The target is a DUF1559-containing protein from Rhodopirellula, possibly just one domain of it: MELQADLLPLLTSAGWHSDWQFDVPTHIPNDHPAFNVLGRFGGLHINPDTDSGVECATADVDIRPLEHRWPTVDCWESRLATTLVGFALASDTYAQLWIASDSRVFASNDITEYVGYVGDGFNAAMHNMLTGVRHRPLLAPGETGINYYGENYHAGDPRIYNWQPSVG

The starting binder is a helical minibinder of 66 residues: MKLEEIKESDGTEEEKYELFYEVLKEMLKTKSEEEIRKYIKEVIKAVSNEKTAQLLIKVYNKLVNQ

Co-folded model of the target and the binder:
């Protein structure tokens, strides 16, 4: 996994350096993207410059292995047919970040039942969290819509994350 | 002032932060975190503004994690 140049100043401000390392818990597979994320950045707490973002509030990110799983995340692991590994707490510990076997990053939280797509890979996900780019909610199978922060989105809305890949 | 009365046009994001902070701080004196989270869920639906709703959540998290 390669760092993007626009993330380096934020990592450095949080105390990161090229020799930074973290002991990855042994239950995390070496070939899962979480292994590299936690090994290179575990223990780092990244703060945004401001509370305001481009689309929504910015979030801090406290990179660490997560010991608890929510039932909603277990359901999504099955639906997405992937292994989701928790690698961060965000928004003053309100939110949890999960990285999939293909490096997609998702968010869950303690207040709502939303699960949101954050970005493709650690770099994009950190950029989006730290600059306040909105997540795209996932719609559970069989649901025709979601009330997302007071707005009703119907299935097929481009603001919803399309997690069901097209067969064709 | 109630949380849902704090509108996106009511000032800067910094001013909204302070308003949310004071309202939530007062609520915490008499209400449990569970009660406040349930109220926040309802406010989020009424506000109909993701940026304002996310700010409200961020302020709540800072208060309960201090």
């Amino acid at each position: 996994m390669e760092l993007q140049a626009d993330l380096l100043p934020l990592l450095t401000s949080a105390g990161w350096h090229s020799d930074w390392q973290f002991d990855v818990p042994t239950h995390i597979p070496n070939d899962h993207p979480a292994f590299n994320v936690l090994g290179r950045f575990g223990g780092l707490h990244i703060n945004p410059d401001t509370d305001s973002g481009v689309e929504c509030a910015t979030a801090d990110v406290d990179i660490r292995p997560l010991e608890h799983r929510w039932p909603t995340v277990d359901c999504w692991e099955s639906r997405l047919a992937t292994t989701l590994v928790g690698f961060a707490l965000a928004s003053d510990t309100y939110a949890q970040l999960w990285i999939a076997s293909d490096s997609r990053v998702f968010a869950s939280n303690d207040i709502t039942e939303y699960v949101g797509y954050v970005g493709d890979g650690f770099n994009a996900a950190m950029h989006n969290m730290l600059t306040g780019v909105r997540h795209r909610p996932l719609l559970a199978p069989g649901e025709t819509g979601i009330n997302y922060y007071g707005e009703n989105y119907h299935a097929g809305d481009p603001r919803i994350y399309n997690w069901q890949p097209s067969v064709g | 002032m109630k949380l849902e009365e704090i509108k996106e046009s009511d000032g800067t994001e910094e001013e909204k932060y302070e308003l949310f902070y004071e309202v939530l701080k007062e609520m915490l004196k008499t209400k449990s975190e569970e009660e406040i989270r349930k109220y926040i869920k309802e406010v989020i639906k009424a506000v109909s503004n993701e940026k304002t709703a996310q700010l409200l959540i961020k302020v709540y998290n800072k208060l309960v994690n201090q």

The target site is mostly loops, including D51 to A57, D92 and T93, D110 to Y114, R134, Y149 and G150, with strand residues such as Y94 and N147 alongside. It offers both nonpolar surface and acidic side chains, and the binder meets it with helices 3 and 4. Every structure here, and every gain, loss or tie, is a computational estimate rather than a measurement. Each design is compared with the running best, initially the starting binder.

Carrying K45H+N49D+L55I, the binder is predicted to bind worse than the running best. Beforehand, these residues only graze the target: K45 at target N147 and G150, N49 at target Y149, and L55 at target A57. The variant has no reliable placement, and such light contacts do not explain the loss. The edits are dropped.

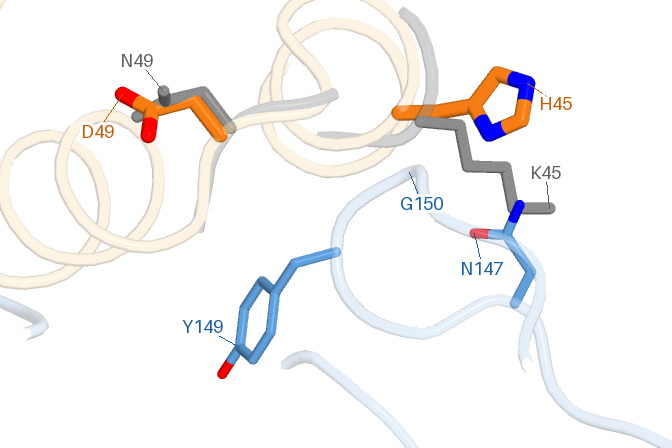
K45H and N49D, laid onto the earlier pose near target N147, Y149 and G150, with old side chains gray, new ones orange and target residues blue. These views use one predicted model apiece and draw its polar contacts as dashes; the text follows the consensus of the predictions, so the two can differ.

K41E+E50Q leaves the design a weaker binder in the prediction. Binder E50, in helix 4, forms a salt bridge with target R134 and rests against target Y149, while binder K41, in helix 3, just brushes target I111. Glutamine gives up the salt bridge, and the new glutamate at 41 may be unwelcome at an acidic site. With no dependable model of the complex, neither explanation can be checked, and neither edit is kept.

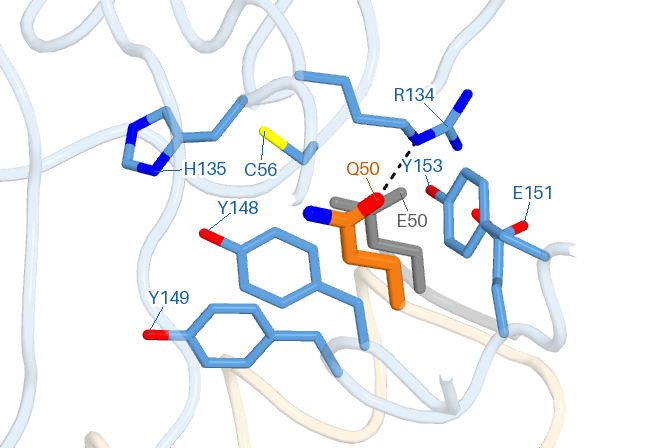
E50Q with target C56, R134, H135, Y148, Y149, E151 and Y153.

The computed verdict on E50Q+K51A is that binding holds about steady. The binder shifts, and its Q50 replaces the salt bridge with hydrogen bonds to target H135, E151 and Y153. Binder A51, in helix 4, still touches target C56 but loses the lysine's hydrogen bond to the target G53 backbone. Binder I57 and Y60 leave target I111, while binder I44 reaches it. Gains and losses seem to cancel, so the salt bridge appears dispensable in this combination. The running best is unchanged.

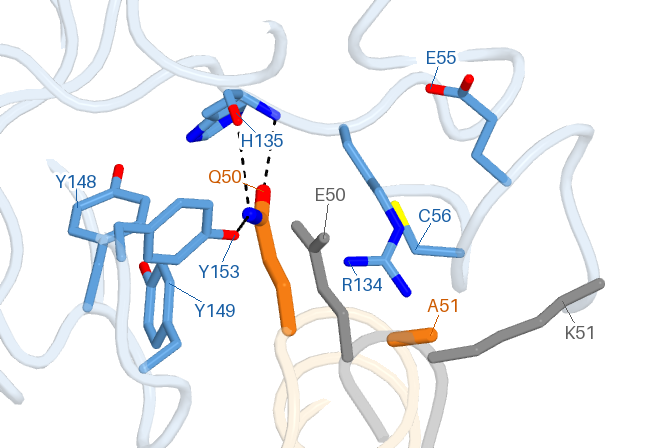
E50Q and K51A with target E55, C56, R134, H135, Y148, Y149 and Y153.

In silico, the R37Y+Y60Q+K62V variant's affinity declines relative to the running best. Binder R37 and Y60 lie against target I111 from helices 3 and 4, and binder K62 sits at the fringe of target D51 and D92. The variant cannot be placed with confidence. Losing an aromatic ring beside an isoleucine, or a positive charge near aspartates, could each account for the decline. The edits are set aside.

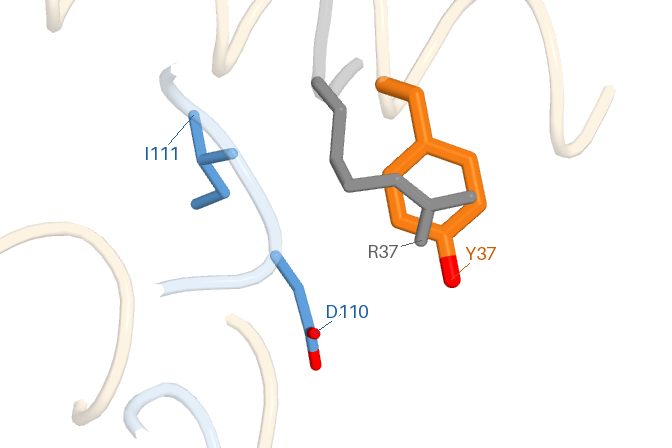
R37Y, laid onto the earlier pose beside target D110 and I111.

When K41M+K45Q+K58Y is compared with the running best, its predicted binding is judged worse. Binder K41 and K45 are marginal contacts, but K58, in helix 4, forms a salt bridge with target D51 and hydrogen bonds with target T58. No trustworthy pose emerges. Every edit removes a lysine, so the loss of positive charge facing an acidic surface is a plausible cause. None is carried forward.

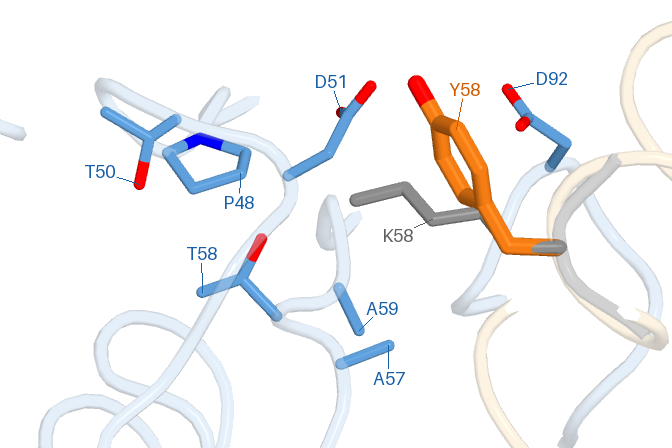
K58Y, laid onto the earlier pose near target D51, T58 and D92.

S48L+N49M+E50L is flagged for a predicted affinity loss. Binder S48 and N49, in the loop between helices 3 and 4, skim target Y149, and S48 also skims target G150. Leucine at 50 cannot pair with target R134 as glutamate does. The variant's position is uncertain, so the cost could lie there or in the bulkier, greasier loop. The starting binder remains the running best.

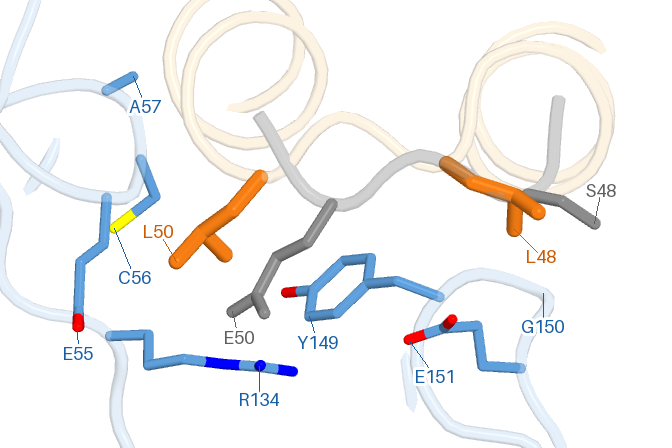
E50L and S48L, laid onto the earlier pose near target C56, R134, Y149 and G150.

Carrying E13S+K51Y+Q54V, the binder is expected to bind worse than the running best. Binder E13, in helix 2, hardly reaches target S52, whereas K51 hydrogen bonds to the target G53 backbone and Q54 lies against target C56 and Y149. The model offers no firm pose. A ring at 51 may fit the target loop poorly, and valine at 54 is both shorter and less suited to a helix. The edits are discarded.

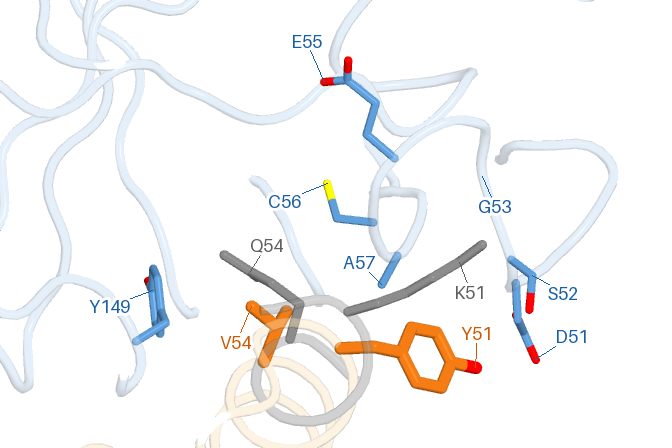
K51Y and Q54V with target S52, G53, E55, C56 and Y149.

R37K+E50I+K62R leaves the design a far stronger binder in the prediction. Binder I50 gives up the salt bridge but nestles against target C56, R134 and Y149, surfaces that can suit a branched hydrocarbon. Binder R62 turns a glancing contact into a salt bridge with target D92, and binder K37 stays on target I111.

Elsewhere, binder K41 meets target T112, and the backbones of binder I44 and K45 hydrogen bond to target G150 and N147. Some contacts go, including that of binder Q54 with target Y149. No edit can claim the gain alone, especially as another nonpolar residue at 50, leucine, was part of a losing design. All three are carried into the new running best.

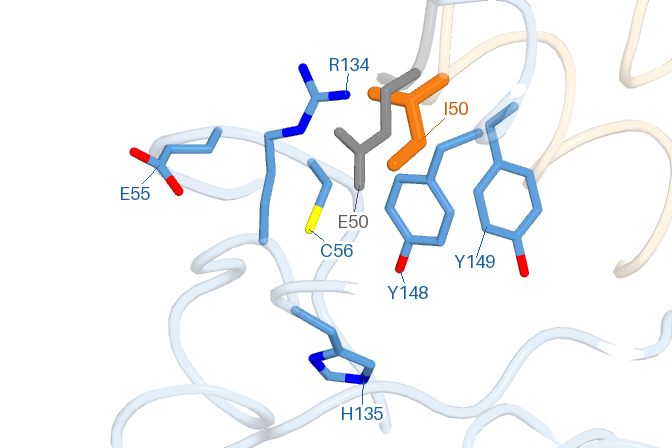
E50I with target E55, C56, R134, H135, Y148 and Y149.

The computed verdict on I44G+K58E is that binding worsens sharply. Binder I44, in helix 3, leans on target Y149 and shares a backbone hydrogen bond with target G150. Glycine removes that side chain and tends to loosen a helix. Binder K58 now only grazes target D51 and D92, but glutamate would bring like charges together. Either could explain why the variant finds no convincing pose, and both are dropped.

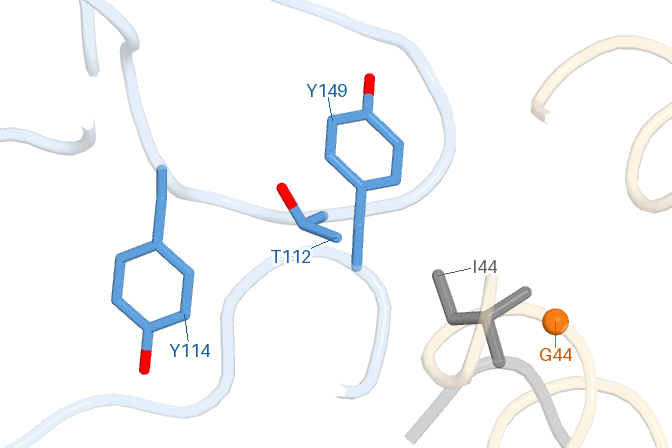
I44G with target T112, Y114 and Y149.

In silico, the K51L+I57W+N65D variant's affinity falls far below the running best. Leucine cannot make the hydrogen bonds that binder K51 offers target S52 and G53. Tryptophan may be too large where binder I57, in helix 4, fits against target Y94 and I111. Binder N65 hydrogen bonds to target T93, and aspartate would add negative charge near target D92. Without a reliable pose these remain inferences, and the edits are not kept.

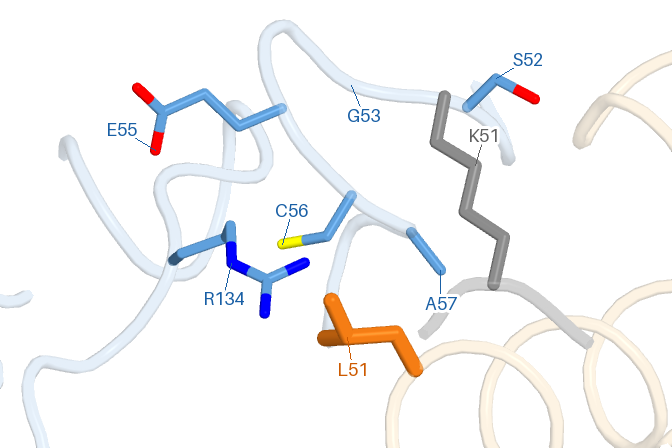
K51L with target S52, G53, E55, C56, A57 and R134.

Set against the running best, I40F+K51L+Y60I is judged far worse in predicted binding. Binder I40, in helix 3, touches target I111 lightly, and binder Y60 presses against it. The edits rearrange the bulk around that residue and again remove the hydrogen bonds at 51. The complex is not confidently modelled. The recurrence of K51L makes it a suspect without isolating it, and the running best stands.

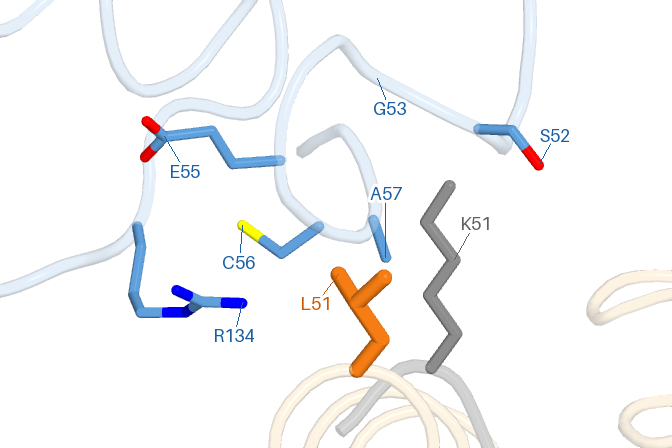
K51L with target S52, G53, E55, C56, A57 and R134.

S48Y+I57W+N61I is flagged for a large predicted affinity loss. Binder S48 brushes target G150, and binder N61, in helix 4, hydrogen bonds to the target D92 backbone while lying on target Y94. Isoleucine has no polar group to keep that bond, and the large rings at 48 and 57 may crowd the interface. No settled pose is available to distinguish these causes. The edits are left behind.

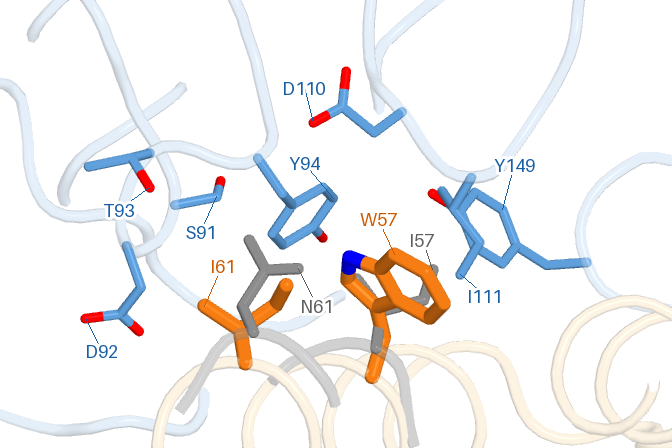
I57W and N61I with target D92, T93, Y94, I111 and Y149.

Carrying I40W+K51M, the binder is predicted to bind far worse than the running best. Binder W40 makes no lasting target contact, and M51 keeps target C56 but loses the hydrogen bonds to target S52 and G53. The pose shifts: binder I44 gains target I111, binder K37 leaves it, and binder K41 loses target T112 and a salt bridge with target E113. Since alanine at 51 was tolerated in an earlier background, the lost hydrogen bonds may not be the whole cause, and bulk at 40 could contribute. Neither edit is kept.

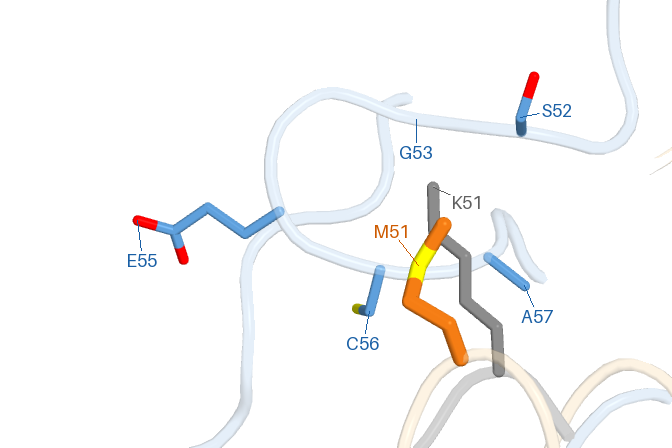
K51M with target S52, G53, E55, C56 and A57.

I57M+N61H leaves the design a stronger binder in the prediction. Binder M57 retains target Y94 and I111 and also reaches target Y149, perhaps because a flexible chain can follow a surface that rigid tryptophan cannot. Binder H61 stays on target Y94 and hydrogen bonds to the side chain and backbone of target T93, combining a flat ring with the polarity isoleucine lacks. Binder K58 gains contact with target Y94, although the backbone hydrogen bonds of binder I44 and K45 lapse. The pair shares the credit and enters the running best.

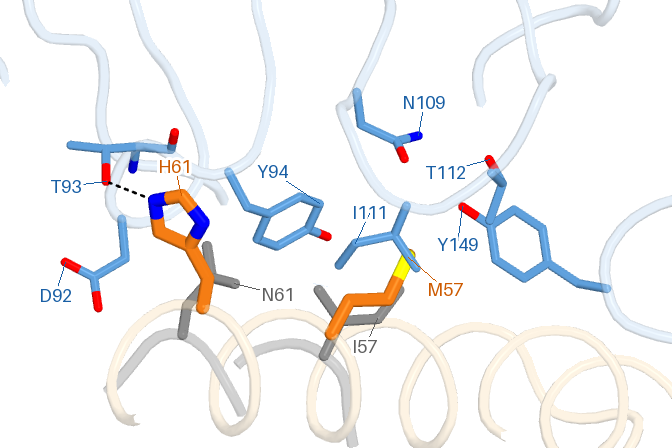
I57M and N61H with target T93, Y94, I111 and Y149.

The computed verdict on K7L+E13R+S48P is that binding improves. Binder position 7, in helix 1, has no steady target contact before or after. Binder R13 now reaches target D51, placing a positive charge near an acid. Binder P48 loses serine's hydrogen bond to target G150 but still rests against it, and may stiffen the loop. The backbone hydrogen bonds of binder I44 and K45 return, as does the contact of binder Q54 with target Y149, while binder I40 leaves target I111. All three edits are carried forward, their separate effects unknown.

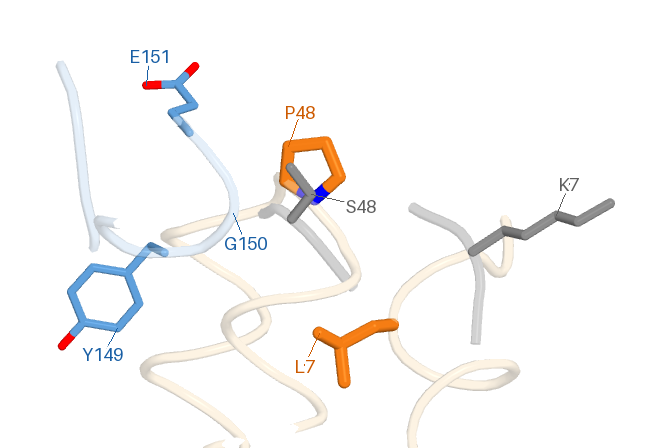
S48P and K7L, with target Y149, G150 and E151.

In silico, the K45H+K58I+Y60F variant's affinity is about on par with the running best. Binder H45 keeps its contact with target N147 and adds a hydrogen bond to target Y114. Binder I58 lies against target D92 and Y94 as lysine does, and F60 against target I111 as tyrosine does. This suggests that neither the charge at 58 nor the hydroxyl at 60 is essential here. The running best is retained.

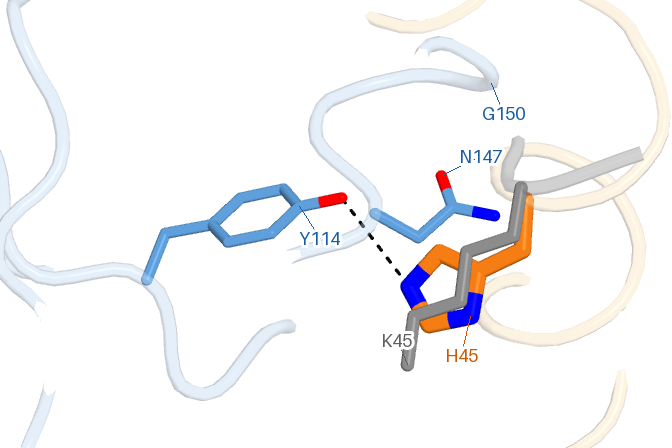
K45H with target Y114, N147 and G150.

The overall best design carries K7L+E13R+R37K+S48P+E50I+I57M+N61H+K62R and is predicted to bind far better than the start, with a confidently modelled interface: MKLEEILESDGTREEKYELFYEVLKEMLKTKSEEEIKKYIKEVIKAVPNIKTAQLLMKVYHRLVNQ

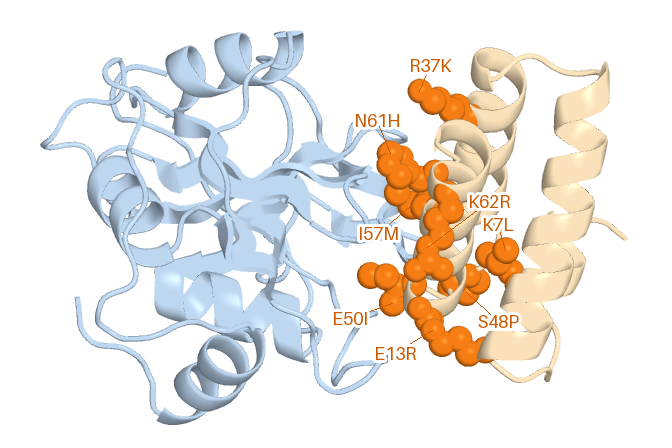
The final complex, with the target pale blue, the binder pale orange and side chains that differ from the start as orange spheres.

The predictions favor a binder that covers target Y149, Y94 and I111 with well-fitted nonpolar side chains. Binder I44, I50, A53 and Q54 surround target Y149, flexible M57 spans all three, and an aromatic ring at 60 meets target I111. At binder position 61 they favor a polar ring that can lie on target Y94 and hydrogen bond to target T93. A compact proline at 48 suits target G150, beside the backbone hydrogen bonds of binder I44 and K45.

Around this center, the predictions favor positive side chains: binder R13 near target D51, K37 at the target D110 backbone, K41 at target E113, K51 at target S52 and G53, and R62 at target D92. They lean against acids at binder positions 41, 58 and 65, glycine at 44, large rings at 40, 48 and 57, and sizeable uncharged replacements at 51. Because every design combines edits, these are tendencies of combinations rather than rules for single residues.